How a nanobody meets the active-site rim of a bacterial tyrosine phosphatase

The target is a protein-tyrosine-phosphatase from Bacteroidales, an enzyme of the kind that removes phosphate from tyrosine side chains; the sequence shown may be one domain of it.

Target sequence: MKRVVFVCTGNACRSPFAECVLRTLLEREGIQDVEVCSMGTLSWGQNPRDEVMTRVASEMGYRMTGETAPLNHRPLSAADRIIVFTRGHRDAVTRVLGYNYWDRIILFDQWAFGTDTEVEDPNFQSEAVYRRVARHIEEGCRRKLHEFR

The site is mostly loops. T9, G10 and A12 lie in the signature loop that runs from C8 to R14. Beside it, T41 to P48 form a stretch centred on S43 and W44, followed by the acidic D50. N123 and F124 sit on another loop, while R95 and Y130 come from helices. The surface thus mixes exposed aromatic rings, polar groups and one prominent negative charge.

The binder is a nanobody, numbered sequentially along the chain shown. Every structure and every outcome described here is computed; nothing has been measured.

Starting nanobody, the first template: EVQLVESGGGLVQPGGSLRLSCAASGRTAYLYSVAWFRQAPGQEREFVAGISFLDDSELYADSVRGRFTNSRDNSKNTLYLQMNSLRAEDTAVYYCAARRVYFGTVPEDPDDYNYWGQGTLVTVSS

Computed backbone of the complex, before any changes:
């Protein structure tokens, strides 16, 4: 069982969207034995997902479900891949796991596109920003789907 | 947006206890800090206690340290303030406030908070 964890700040926009996209794409390809989940660096959890991102996801053919969850050491330490959207997210995960797990943590844009860029936070911005971020994340997940075959 | 609703205020004798609640609803996934402030008649609003969700650090005003305790229930999106050993000078309207933008520590300045509740009155009187 390969385990992939996406991490953003609130676990309401970027990470749960990446989770539902990758999970859906894996299911459509019949790829089994891959577990996908997401977490947030804020310790405040069990909140609803972002309404705008949930609607955008639905329009794109994905279902964003569940509640926000803070970082949890056990599933993080068991992950084969921890995908973060900013360097701040990497720092927060490193604080939880220590430096021995550094090799498992990668920026989304580095993983998907080979670039050193960060994925912007759409929170409190226009719906156009939400859609741009969503399309970017979807494209990245599609590009890397082959990694799991 | 975020709505904050305080409850639990009331009349209590000196040395008594009260537990205040701050229930948050709306876009609560984006809160970085939540804090309690209080305002007595003729006084400025003053910081009482707060917590950062970034690192779980807590801060207490010197006047309440050791007597007041933060707690929370994430499943109810609720912050609590347990107030023990109450004194007459604790009489005030207590407000819950929340901040949606990163700030490395718990802010003590009311102007650093984005959202405010309507307040709950605590009266400590013989």

1. What follows from A29Q + F53H + Y115I? In the template, A29 in CDR1 rests on the target's N47. F53 in CDR2 lies against W44, and its backbone hydrogen-bonds to S43. Y115 in CDR3 only grazes F124. The variant underperforms by a wide margin in silico, so the template stays. The model finds no dependable placement for it, hence no new contacts to read. One likely factor is that H53 is more polar than phenylalanine beside W44, though the three changes cannot be separated.

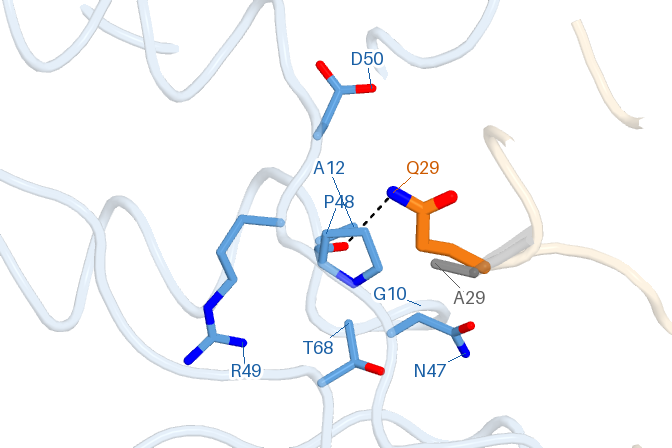
Close-up of A29Q near target residues N47, P48 and D50, with the old side chain gray, the new one orange and the target blue. Each close-up shows one of several predicted models, with close polar atoms joined by dashes; the text follows the consensus of the predictions, so the two can differ.

2. How does the interface respond to G26L + Y30P + Y32W + Y115R? All but Y115 are in CDR1. G26 lightly meets P48; Y30 touches A12, C13, N123 and F124 and hydrogen-bonds to D50; Y32 sits against T9 and L42. Y115 grazes F124. This variant is expected to hurt badly, and the template is unchanged. Its binding mode cannot be modelled with confidence. Proline stiffens a backbone, which may disturb CDR1, but no single change can be blamed.

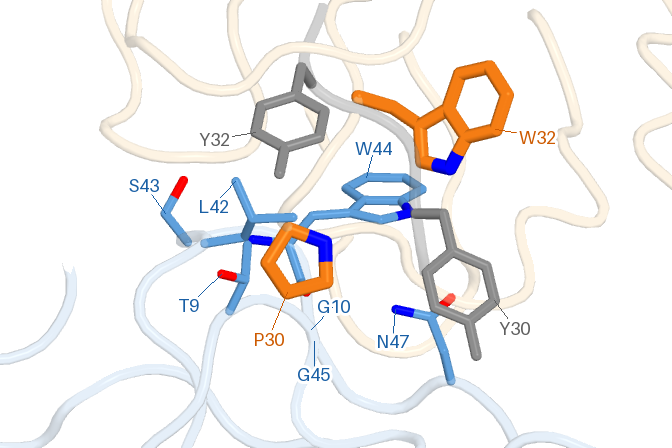
Close-up of Y30P and Y32W, laid onto the earlier design's pose, near target residues T9, L42 and W44.

3. What does Y30F + F53I + L54I do? Y30 has the contacts just described, including the hydrogen bond to D50. F53 covers W44 and pairs through its backbone with S43, and its neighbour L54 brushes T41 and L42. In silico the variant falls far behind the template, which is kept. Again no reliable complex emerges. I53 is apolar but has no aromatic ring to offer W44, a plausible part of the loss.

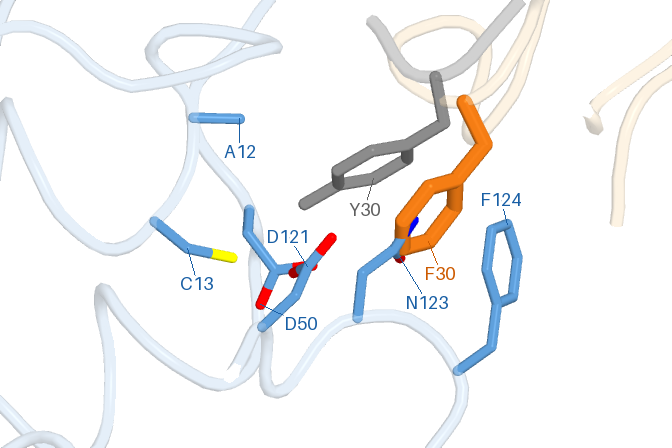
Close-up of Y30F, laid onto the earlier design's pose, near target residues D50, N123 and F124.

4. What if Y30V is joined by R100H? Y30 still makes its broad set of contacts around D50 and F124, and R100 in CDR3 also lies on F124. The variant outperforms the template in silico and becomes the new template. V30 now touches only F124, H100 keeps its place there, and R27 no longer rests on that ring. The modelled contacts shrink, so they do not explain the gain.

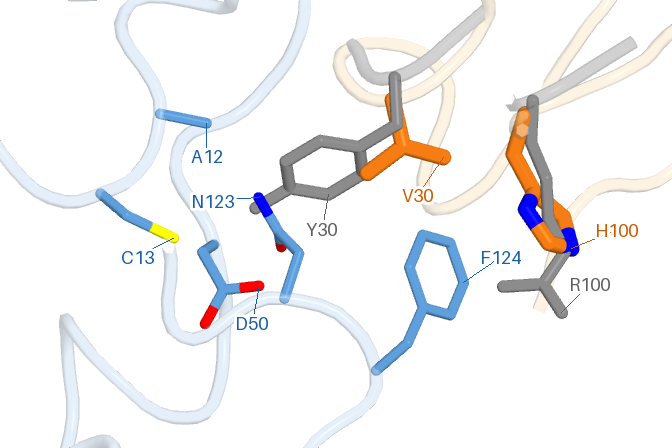
Close-up of Y30V and R100H near target residues D50, N123 and F124.

5. How do L31N + F53Y + D56E fare together? L31 in CDR1 skims L42. F53 now lies against both L42 and W44 while its backbone holds S43, and D56 in CDR2 hydrogen-bonds to S43. The variant is expected to hurt severely; V30 and H100 remain in an otherwise unaltered template. The model offers no trustworthy arrangement. N31 swaps an apolar side chain for a polar one near L42, which may contribute.

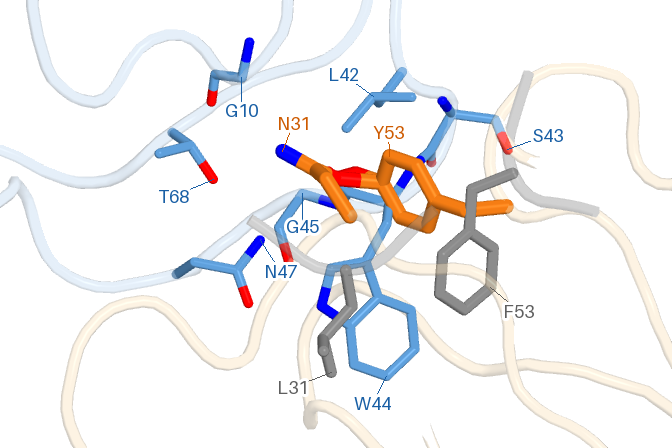
Close-up of L31N and F53Y, laid onto the earlier design's pose, near target residues L42, S43 and W44.

6. Can the template take T28Y + H100Y? T28 in CDR1 hydrogen-bonds to N47, and H100 lies on F124. The variant underperforms heavily in silico, and the template stands. No settled interface is predicted. Y28 is much larger than threonine, so it may not fit beside N47, but H100Y could equally be responsible.

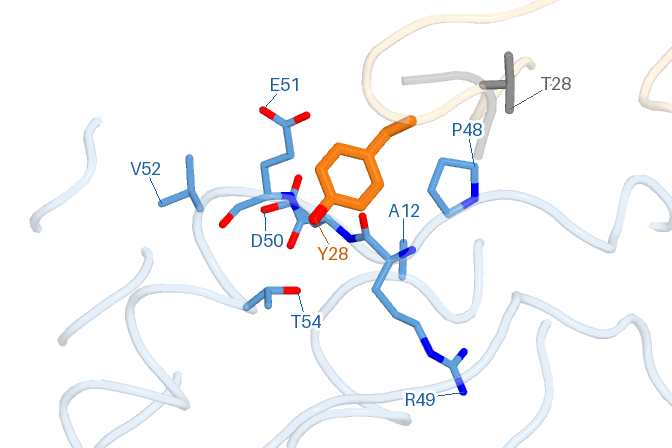
Close-up of T28Y, laid onto the earlier design's pose, near target residues P48, D50 and V52.

7. And F53Q + H100F? F53 supplies the apolar cover over L42 and W44 as well as the backbone bonds to S43; H100 meets F124. The pair is expected to hurt a great deal, so neither change is carried forward. The predicted complex is too uncertain to interpret. Q53 is polar and has no ring, a poor match for W44, although the part played by F100 stays unknown.

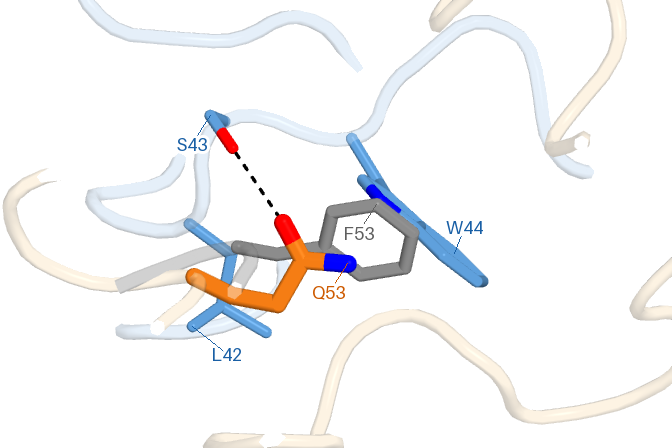
Close-up of F53Q near target residues L42, S43 and W44.

8. What comes of A29L + Y115N? A29 rests on N47, and Y115 makes its slight contact with F124. In silico the variant is much weaker than the template, which remains. The modelling yields no firm position for the binder. L29 is bulkier than alanine and apolar against a polar asparagine, a likely but unisolated cause.

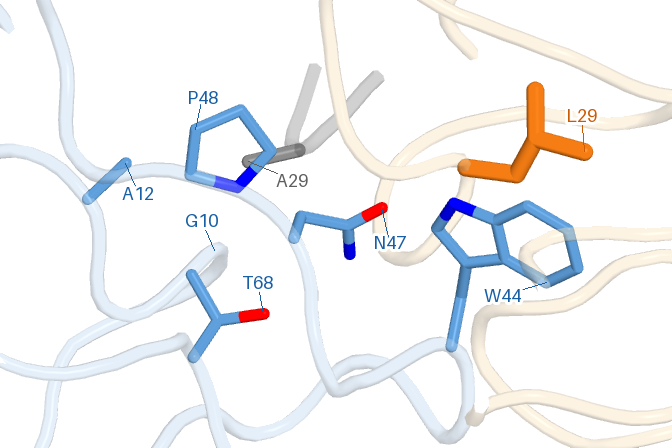
Close-up of A29L, laid onto the earlier design's pose, near target residues W44, N47 and P48.

9. What is the effect of R27M + F53M + Y115W? R27 in CDR1 forms a salt bridge with D50 and hydrogen-bonds to N123 and Y130. F53 covers L42 and W44, with its backbone on S43, and Y115 grazes F124. The variant is expected to hurt strongly, leaving the template as it was. No convincing complex is obtained. Methionine carries no charge, so M27 cannot pair with D50; that probably matters, alongside whatever the other changes do.

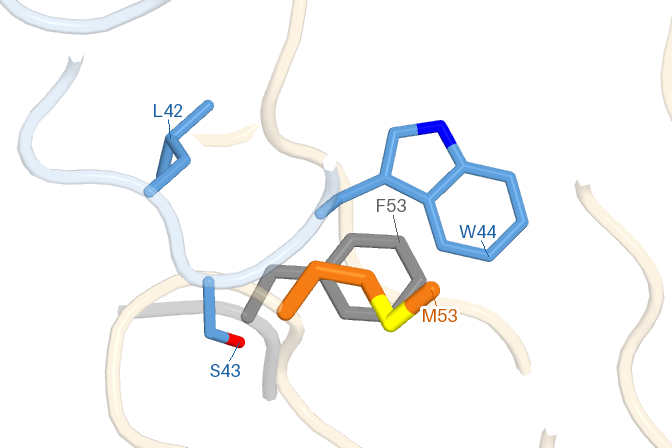
Close-up of F53M, laid onto the earlier design's pose, near target residues L42, S43 and W44.

10. How does Y32M + F103A compare? Y32 sits against T9 and L42, while F103 in CDR3 has no steady contact with the target. The variant outperforms in silico, and both changes enter the template. M32 touches the same two residues, and A103 still touches nothing steadily. Elsewhere R27 regains contact with F124, and N77 in the framework gains a hydrogen bond to N47. These additions may account for the benefit, without showing which change brings it.

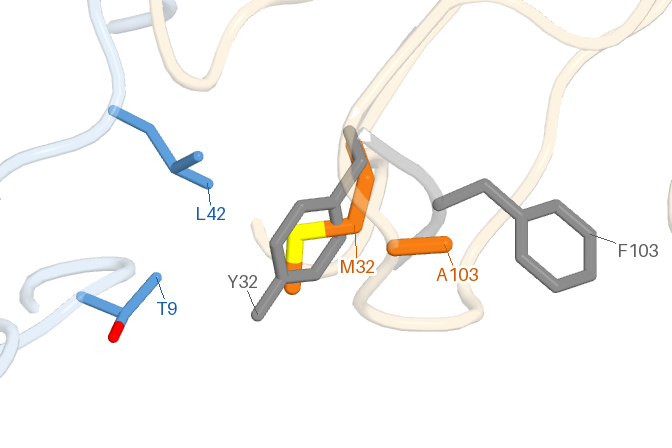
Close-up of Y32M and F103A near target residues T9 and L42.

11. What does L31Y + F53Y bring? L31 lightly meets L42 and W44; F53 lies more fully on both and bonds S43 through its backbone. The variant underperforms in silico by a large margin, and the template keeps L31 and F53. The model cannot place it securely. Both changes put a polar hydroxyl in a largely apolar patch, one possible reason.

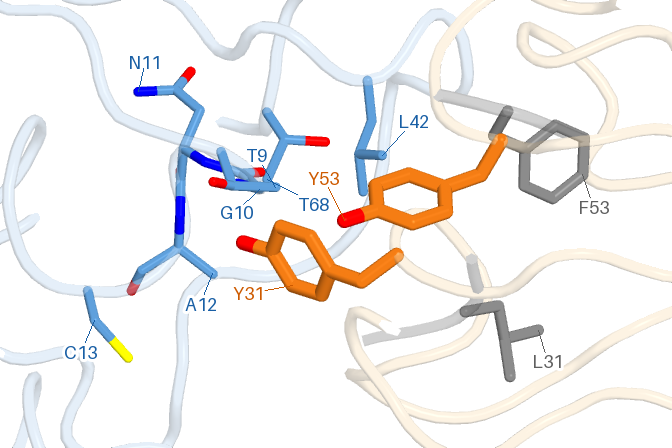
Close-up of L31Y and F53Y, laid onto the earlier design's pose, near target residues T9, A12 and L42.

12. What happens with R27K + L31F + R99S + Y102D? R27 bridges to D50, hydrogen-bonds to N123 and Y130 and rests on F124. L31 skims L42 and W44. In CDR3, R99 has no steady contact, and Y102 only brushes T9. The variant is expected to help, and all four changes are carried forward. K27 retains every listed contact of R27, F31 now sits firmly on W44, and S99 and D102 make no steady contact. R72 in the framework loses its contact with the S43 side chain, though not its hydrogen bonds there. An aromatic ring suits W44, so F31 may contribute to the gain.

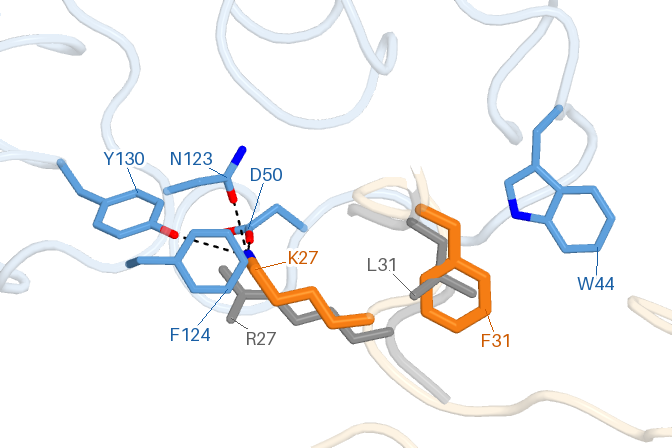
Close-up of R27K and L31F near target residues W44, D50, F124 and Y130.

13. What does M32Y + L54I + V101T change? M32 lies against T9 and L42, L54 against L42, and V101 in CDR3 meets nothing steadily. The variant outperforms the template in silico and replaces it. Y32 makes the same contacts as M32, I54 only skims T41, L42 and R95, and T101 remains without a steady contact. K27 loses its hydrogen bond to Y130. Nothing in these contacts explains the improvement.

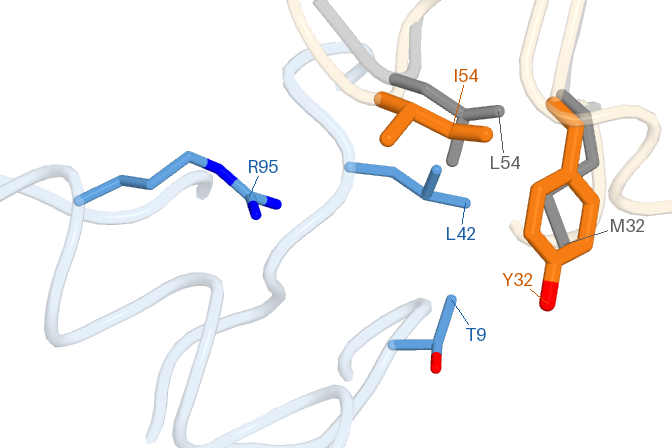
Close-up of M32Y and L54I near target residues T9, L42 and R95.

14. How does F31Y + Y115D turn out? F31 rests on W44, and Y115 grazes F124. The variant is expected to hurt substantially, so the template keeps both residues. Y31 merely skims L42 and W44, and D115 has no steady contact. K27 leaves F124, T28 loses its backbone hydrogen bond to W44, and R72 loses one to the backbone of S43. New contacts from K27 to Y130, V30 to N123 and N77 to W44 do not make up for this. The hydroxyl of Y31 may suit the W44 surface less well than plain phenylalanine.

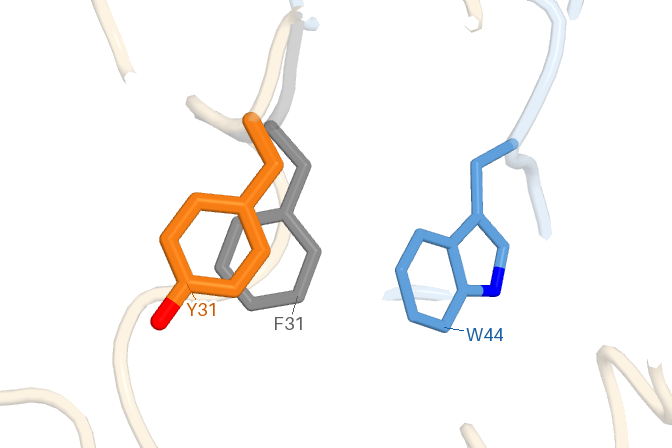
Close-up of F31Y near target residue W44.

15. Finally, what of K27R + V30Y + F31L + F53G? K27 bridges to D50, hydrogen-bonds to N123 and touches F124. V30 also lies on F124, F31 on W44, and F53 on L42 and W44, with backbone bonds to S43. The variant underperforms greatly in silico, and the template is retained. R27 keeps the salt bridge and adds Y130; Y30 moves to T9 and N123; L31 still meets W44. G53 keeps only the backbone-to-backbone bond with S43. V34 gains contact with W44, but T28, R72 and S75 each lose a hydrogen bond. Glycine has no side chain to cover L42 and W44, which probably costs something.

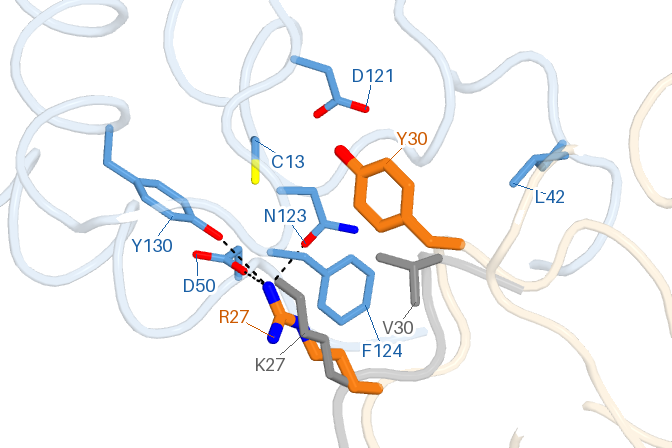
Close-up of K27R and V30Y near target residues D50, N123, F124 and Y130.

The best design overall is therefore the template set by M32Y + L54I + V101T, which is predicted to be far better than the starting nanobody.

Final nanobody: EVQLVESGGGLVQPGGSLRLSCAASGKTAVFYSVAWFRQAPGQEREFVAGISFIDDSELYADSVRGRFTNSRDNSKNTLYLQMNSLRAEDTAVYYCAASHTDAGTVPEDPDDYNYWGQGTLVTVSS

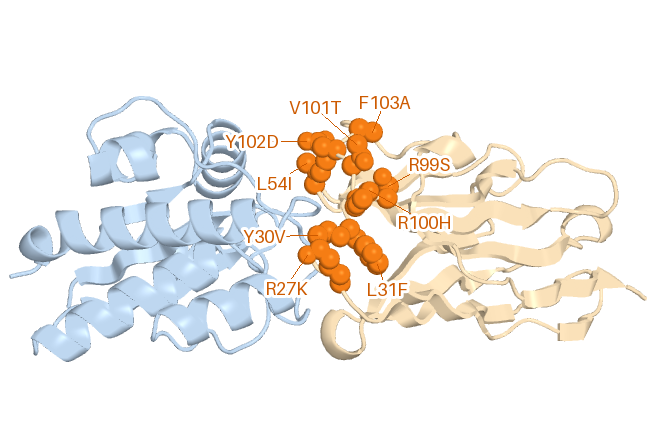
The whole final complex, with the target pale blue, the binder pale orange and the side chains that differ from the start shown as orange spheres.

What does this target want from a binder? The predictions favor an apolar aromatic patch over W44 and L42, built from F53 and F31. Every replacement tried at 53, whether polar, aliphatic, hydroxylated or absent, belongs to a variant that does much worse, though always with other changes alongside. At 31, asparagine and tyrosine appear only in losing variants, while phenylalanine arrives in a winning one.

Position 27 calls for a positive charge facing D50: lysine and arginine both form the salt bridge, and methionine cannot. Around S43, the predictions favor keeping the hydrogen bonds from D56, R72, N74 and the backbone of F53. T28 and A29 are best left small beside N47, since the larger residues tried there all sit in losing variants.

Near F124, V30 and H100 come in together with a gain, so their credit is shared; phenylalanine and proline at 30, and tyrosine and phenylalanine at 100, appear only in losing sets. Position 32 accepts tyrosine or methionine against T9 and L42, and 54 remains ambiguous, because isoleucine features in both a loss and a gain. The CDR3 positions 99 and 101 to 103, which have little or no contact, appear tolerant. Y115 is better left alone: its contact is slight, yet every variant that alters it fares far worse, for reasons the contacts do not settle.